The target is the small CPxCG-related zinc finger protein.

Target sequence: MSDHEELTTCEGCSKPIHNGDRYHRGGDVDLCEECAPDYLDLLVTPNSFTDADGGPLTAETAQAIFDEHIAAGGSAEDKMVSKP

Starting minibinder sequence: SRVRAVAERLSGGRYRIVLRYRDGGRPRVLDAVIAPASKLELYRAIVNVVAMAPGLSDSNQRRAAREIRRAIRAVQ

Every structure and effect on binding here is a prediction model's presumably reasonable guess, and nothing has been measured.

Problem: The starting design is the first template. Its R62 lies against target D41 and hydrogen-bonds to target T45 and S48. Should R62I go into the affinity-maturation round?

Solution: No; it is predicted to undermine binding severely, and the binder can no longer be placed reliably. The likely reason is that isoleucine has neither arginine's reach nor its hydrogen-bond donors.

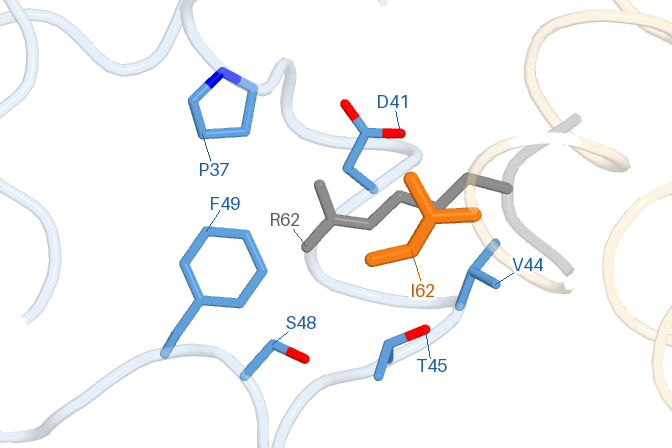
R62I, with the old side chain in gray, the new one in orange, and target residues including D41, T45 and S48 in blue. Here and below, any dashes link polar atoms that lie close in one sampled model; a bond that most other predictions lack is treated as absent in the text.

Problem: Binder L40, in helix 1, rests against target F66 and D67. Pick the word for the L40F variant's predicted binding: stronger or weaker?

Solution: Much weaker, with no dependable model of the complex. Phenylalanine is still hydrophobic, but its larger, rigid ring may not fit against the target helix.

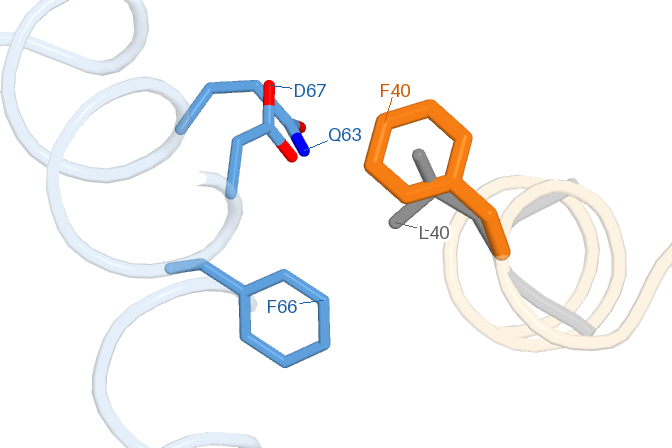
L40F beside target Q63, F66 and D67.

Problem: Binder V47 touches target L43, and binder R66 forms salt bridges with target D38 and D41. Does V47Y/R66N strengthen predicted binding?

Solution: No, it gets far weaker, and the binder's position becomes uncertain. Tyrosine may crowd a small hydrophobic contact, and asparagine cannot form salt bridges, but this design cannot separate the two effects.

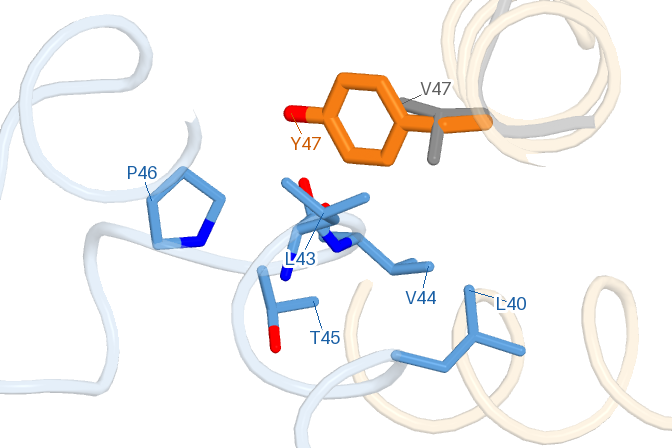
V47Y overlaid on the template's pose, near target L40, L43 and V44.

Problem: Binder R44, in helix 1, forms a salt bridge with target D67. Should R44K go into affinity maturation?

Solution: No; it seems to undermine binding in the model, which finds no trustworthy arrangement. Lysine keeps the positive charge, so charge alone is probably not what matters here.

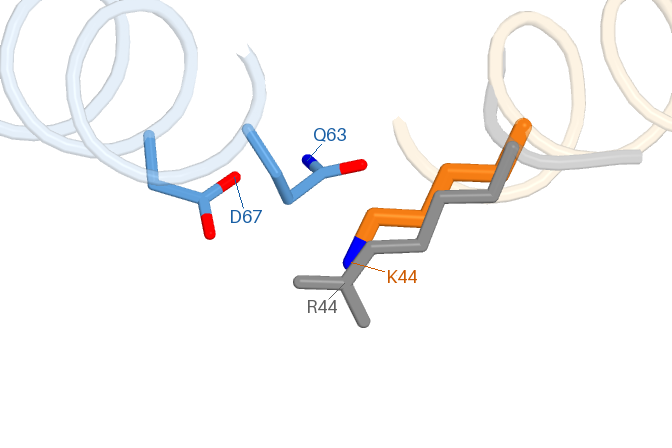
R44K with target Q63 and D67.

Problem: Binder D58, in helix 2, sits against target T45. Which word fits the D58L variant's computed binding: stronger or weaker?

Solution: Weaker, and its contacts cannot be read with confidence. A hydrophobic leucine may be a poor match for the polar stretch around target T45.

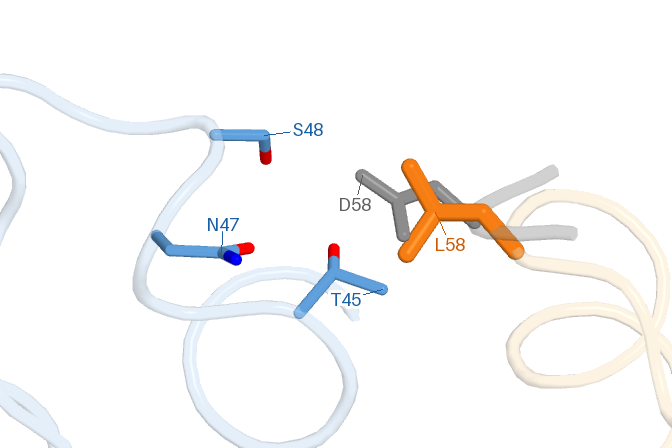
D58L near target T45, N47 and S48.

Problem: Binder R66, in helix 2, pairs with the acidic target residues D38 and D41. Does R66N alone strengthen predicted binding?

Solution: No, it gets much weaker, with no reliable docking. Losing the salt bridges is the probable cause. This substitution could account for the V47Y/R66N result, leaving the effect of V47Y unknown.

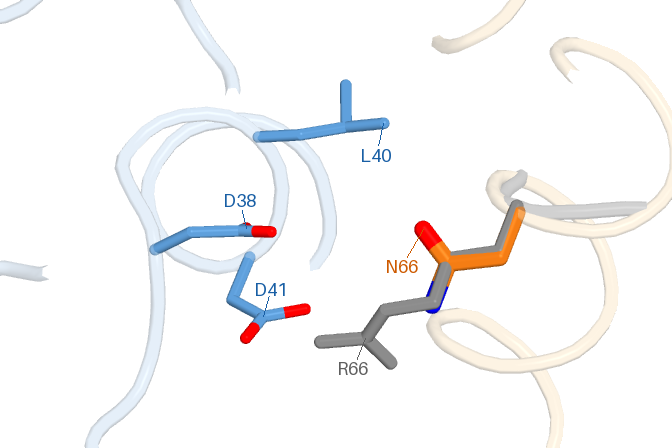
R66N overlaid on the template's pose, with target D38, L40 and D41.

Problem: Binder Y43, in helix 1, contacts target F66 and A76 and hydrogen-bonds to target E77. Should Y43M go into affinity maturation?

Solution: No; predicted binding falls sharply, and the model cannot settle on a complex. Methionine is hydrophobic, but presumably cannot stand in for a flat ring tipped with a hydroxyl.

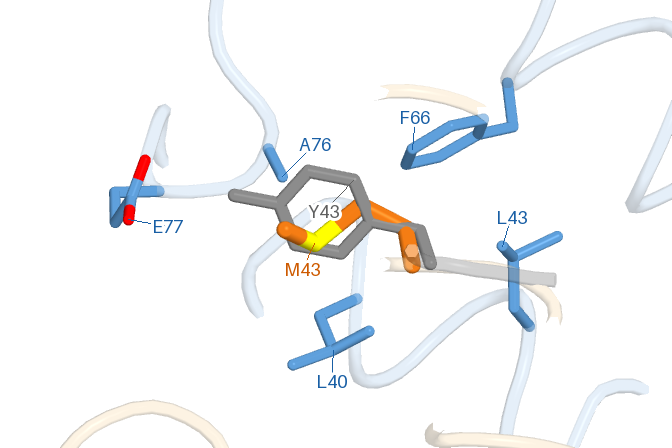
Y43M among target L40, F66, A76 and E77.

Problem: Binder N60, in helix 2, makes no consistent contact with the target. Is the N60D variant's predicted binding stronger or weaker?

Solution: Stronger, so N60D joins the template. D60 makes no consistent contact either, and binder Y43 loses its hydrogen bond to target E77, so the contacts do not explain the gain.

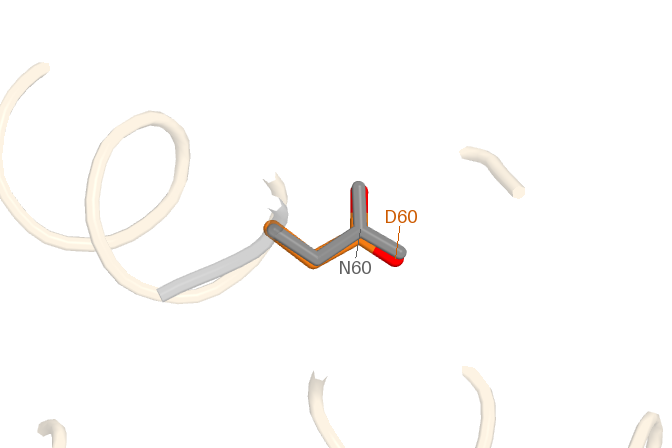
N60D, with no target residue near enough to be drawn.

Problem: Binder Y43 now lies against target L40, F66 and A76, while binder R69 touches target L40 and forms a salt bridge with target E77. Does Y43A/R69K strengthen modelled binding?

Solution: No, it gets far weaker, and no convincing complex emerges. Alanine removes the ring and lysine shortens the reach of the charge; either or both could be responsible.

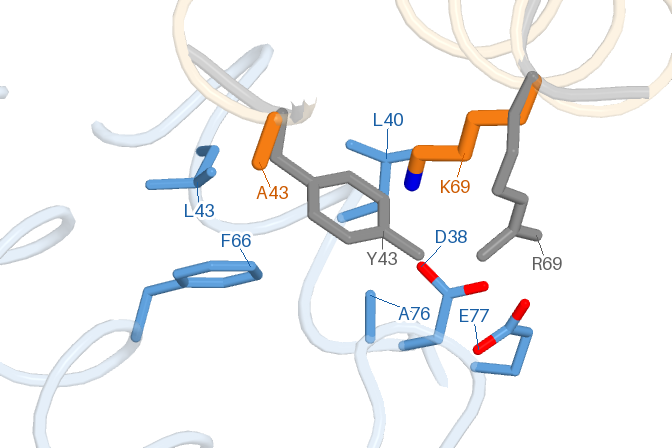
Y43A/R69K overlaid on the template's pose, near target L40, F66, A76 and E77.

Problem: Binder A65, in helix 2, sits against target L40. Should A65M go into the affinity-maturation round?

Solution: No; it is expected to undermine binding badly, and the binder's placement is unreliable. The helix probably approaches the target too closely here to admit a long side chain.

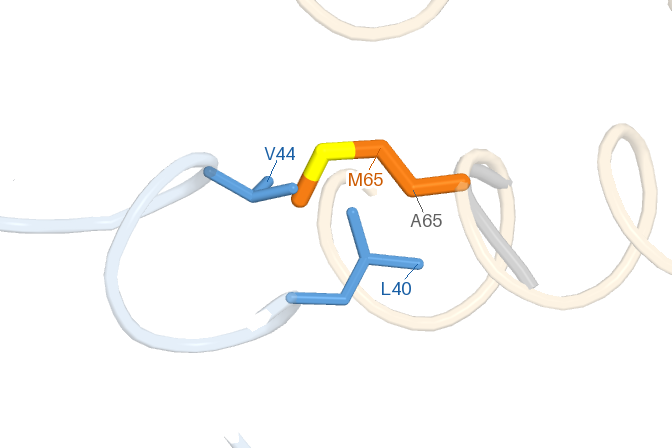
A65M overlaid on the template's pose, beside target L40 and V44.

Problem: Binder R44 leans on target Q63 and pairs its charge with target D67. Pick the word for the R44N variant's predicted binding: stronger or weaker?

Solution: Neither; it is about equal, and the template keeps R44. N44 hydrogen-bonds to target Q63, which may offset the lost salt bridge. Together with R44K, this suggests that polar geometry matters more than charge.

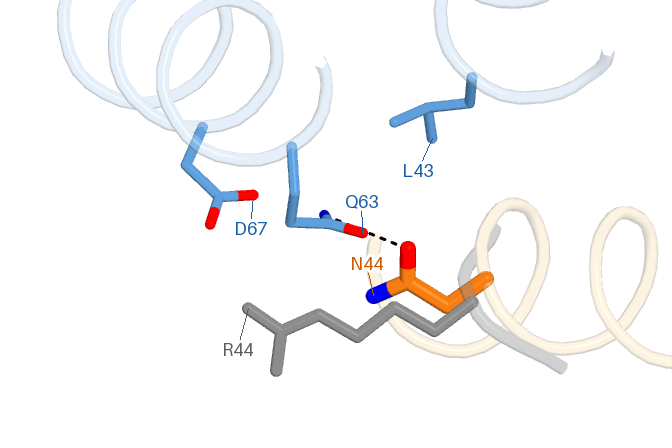
R44N with target L43, Q63 and D67.

Problem: The ring of binder Y43 meets target L40, F66 and A76. Does Y43A by itself strengthen computed binding?

Solution: No, it gets much weaker, with no well-defined complex. The substitution is therefore damaging even without R69K. As with methionine, the likely loss is the ring's broad hydrophobic contact.

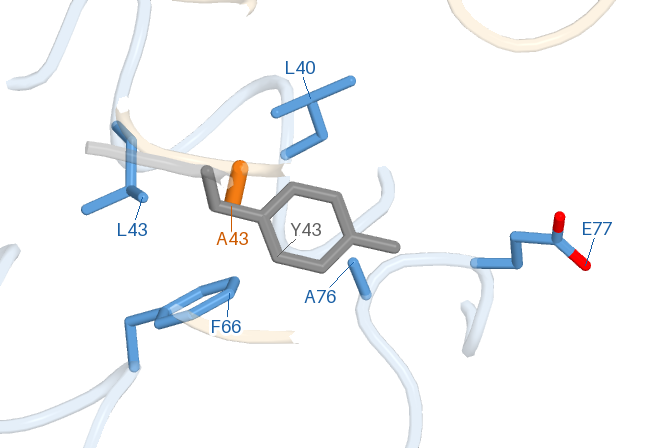
Y43A among target L40, F66, A76 and E77.

Problem: Binder L40 contacts target F66, D67 and I70, and binder R44 contacts target Q63 and D67. Should L40A/R44N go into affinity maturation?

Solution: Yes; it is predicted to boost binding, and both substitutions enter the template. A40 only grazes target I70, while N44 hydrogen-bonds to target Q63. Binder V47 gains contact with target V44, and binder Y43 leaves target F66 to touch and hydrogen-bond with target E77. Since R44N alone is neutral, L40A appears to bring the gain, possibly in concert with N44. A smaller side chain may let helix 1 settle more favorably.

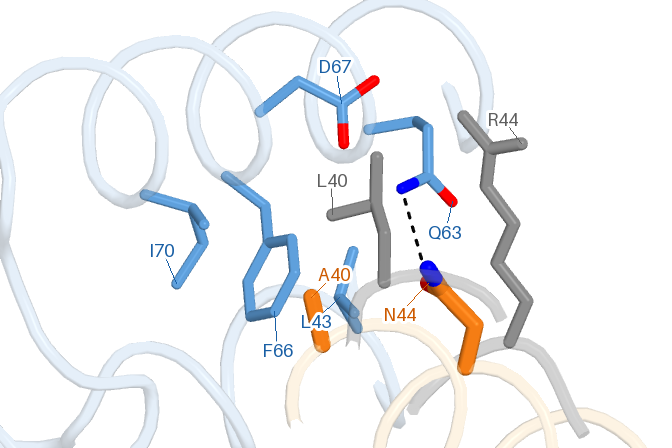
L40A/R44N near target Q63, F66, D67 and I70.

Problem: Binder D58 and Q61, both in helix 2, rest against target T45. Is the D58R/Q61S variant's modelled binding stronger or weaker?

Solution: Much weaker. R58 touches target T45 and N47, while S61 only brushes target V44. Binder R69 gains contact with target L40 and a salt bridge to target D38, but binder R66 loses its own bridge to that aspartate, and binder V47 loses target V44. The losses may outweigh the gains, though neither substitution can be singled out.

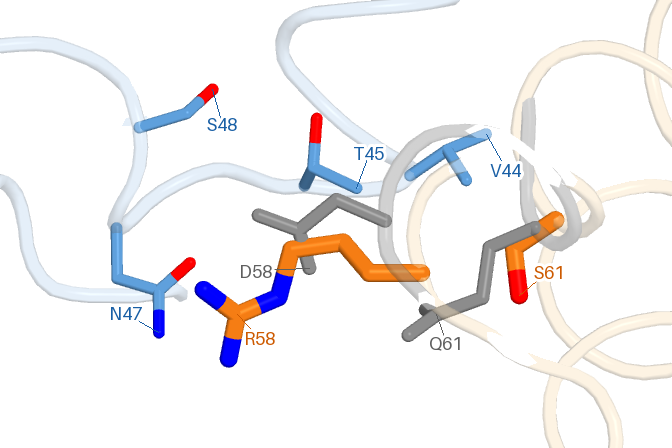
D58R/Q61S with target V44, T45, N47 and S48.

Problem: Binder A40 lightly touches target I70, and binder N44 hydrogen-bonds to target Q63. Does A40S/N44Q strengthen predicted binding?

Solution: No, it gets weaker. S40 has no lasting contact, although Q44 keeps the hydrogen bond. Binder R69 gains a salt bridge to target D38, and binder V47 parts from target V44. Serine's polarity or glutamine's extra length could be shifting helix 1.

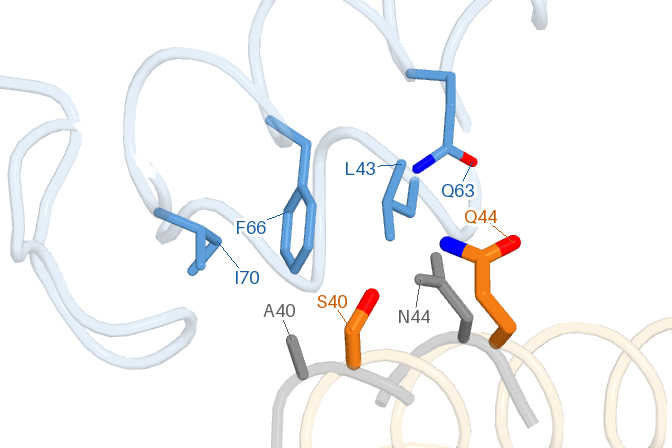
A40S/N44Q beside target Q63, F66 and I70.

Problem: Binder Q61 lies against T45 in a target loop. Should Q61K go into affinity maturation?

Solution: No; computed binding drops steeply. K61 only skims target V44 and T45, and binder V47 loses its contact with target V44. A neutral amide seems to fit this spot better than a long, charged side chain.

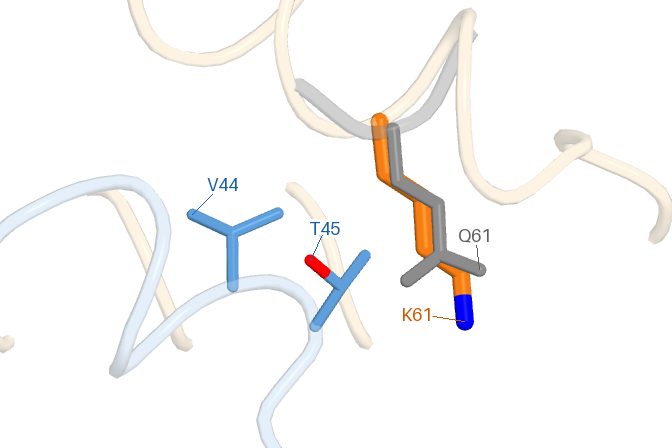
Q61K next to target V44 and T45.

Problem: Binder Y43 contacts target L40, A76 and E77, also hydrogen-bonding to that glutamate. Pick the word for the Y43R variant's predicted binding: stronger or weaker?

Solution: Far weaker, with no dependable placement of the binder. Arginine could in principle pair with target E77, but its charge probably suits the neighboring hydrophobic surface poorly.

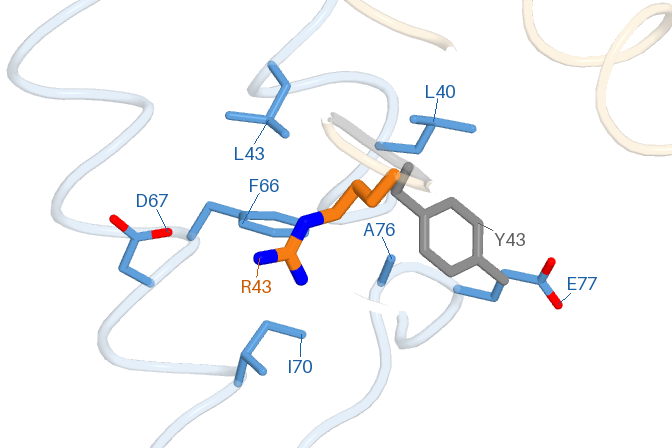
Y43R overlaid on the template's pose, among target L40, F66, A76 and E77.

Problem: Binder R69, in helix 2, forms a salt bridge with target E77. Does R69L strengthen predicted binding?

Solution: Yes, it does, and R69L joins the template. L69 makes only glancing contact with target L40 and E77. Binder Y43 regains target F66 and stops packing against target E77, while keeping its hydrogen bond. Binder R73 also pairs with that glutamate, so R69 may be dispensable, and leucine may better suit the edge of the hydrophobic patch.

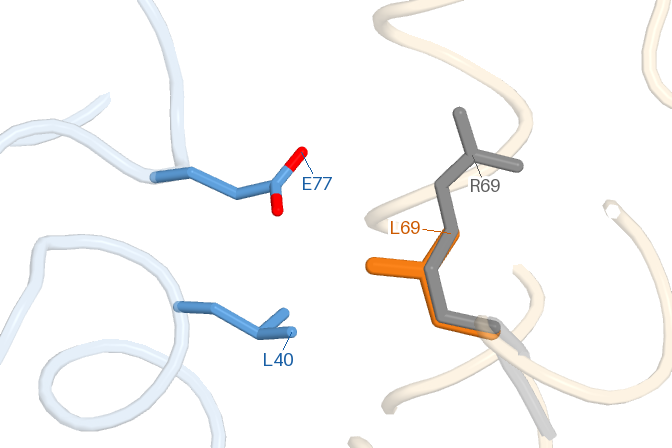
R69L with target L40 and E77.

Problem: Binder N44 hydrogen-bonds to target Q63. Should N44I go into the affinity-maturation round?

Solution: No; it seems to undermine binding in the model. I44 hardly reaches target Q63 and its side chain cannot hydrogen-bond, which probably explains the decline.

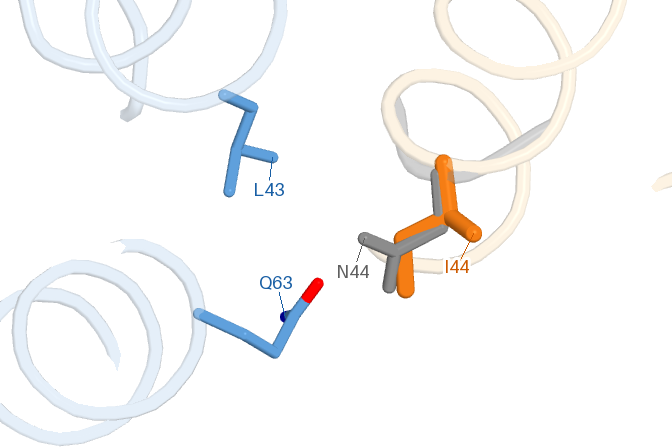
N44I near target L43 and Q63.

The best design overall carries L40A/R44N/N60D/R69L. It is predicted to bind far better than the starting design, and its interface is modelled with confidence.

Final sequence: SRVRAVAERLSGGRYRIVLRYRDGGRPRVLDAVIAPASKAELYNAIVNVVAMAPGLSDSDQRRAAREILRAIRAVQ

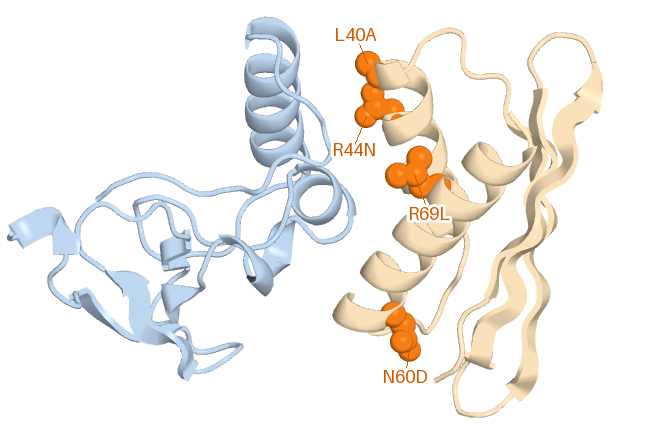
The whole final complex, with the target in pale blue, the binder in pale orange, and side chains that differ from the start as orange spheres.

On binder helix 1, the predictions favor tyrosine at 43, covering target L40, F66 and A76 and hydrogen-bonding to target E77. Methionine, alanine and arginine all fare far worse there. Binder V47 extends the hydrophobic contact to target L43 and V44. A small alanine at binder position 40 works well alongside asparagine at 44, which hydrogen-bonds to target Q63.

On helix 2, they favor arginines facing the target's acidic residues. Binder R62 and R66 both pair with target D41, and R62 also hydrogen-bonds to target T45 and S48. Binder R73 pairs with target E77, though no substitution tests it. Binder D58 and Q61 are best kept against target T45, and binder position 65 is best kept small. Leucine at 69 and aspartate at 60 improve the binder's predictions despite little or no direct contact.

The predictions argue against adding bulk at binder positions 40 and 65, putting lysine at 44 or 61, removing the charge at 66, and trading the polar side chains at 44, 58 or 62 for hydrophobic ones.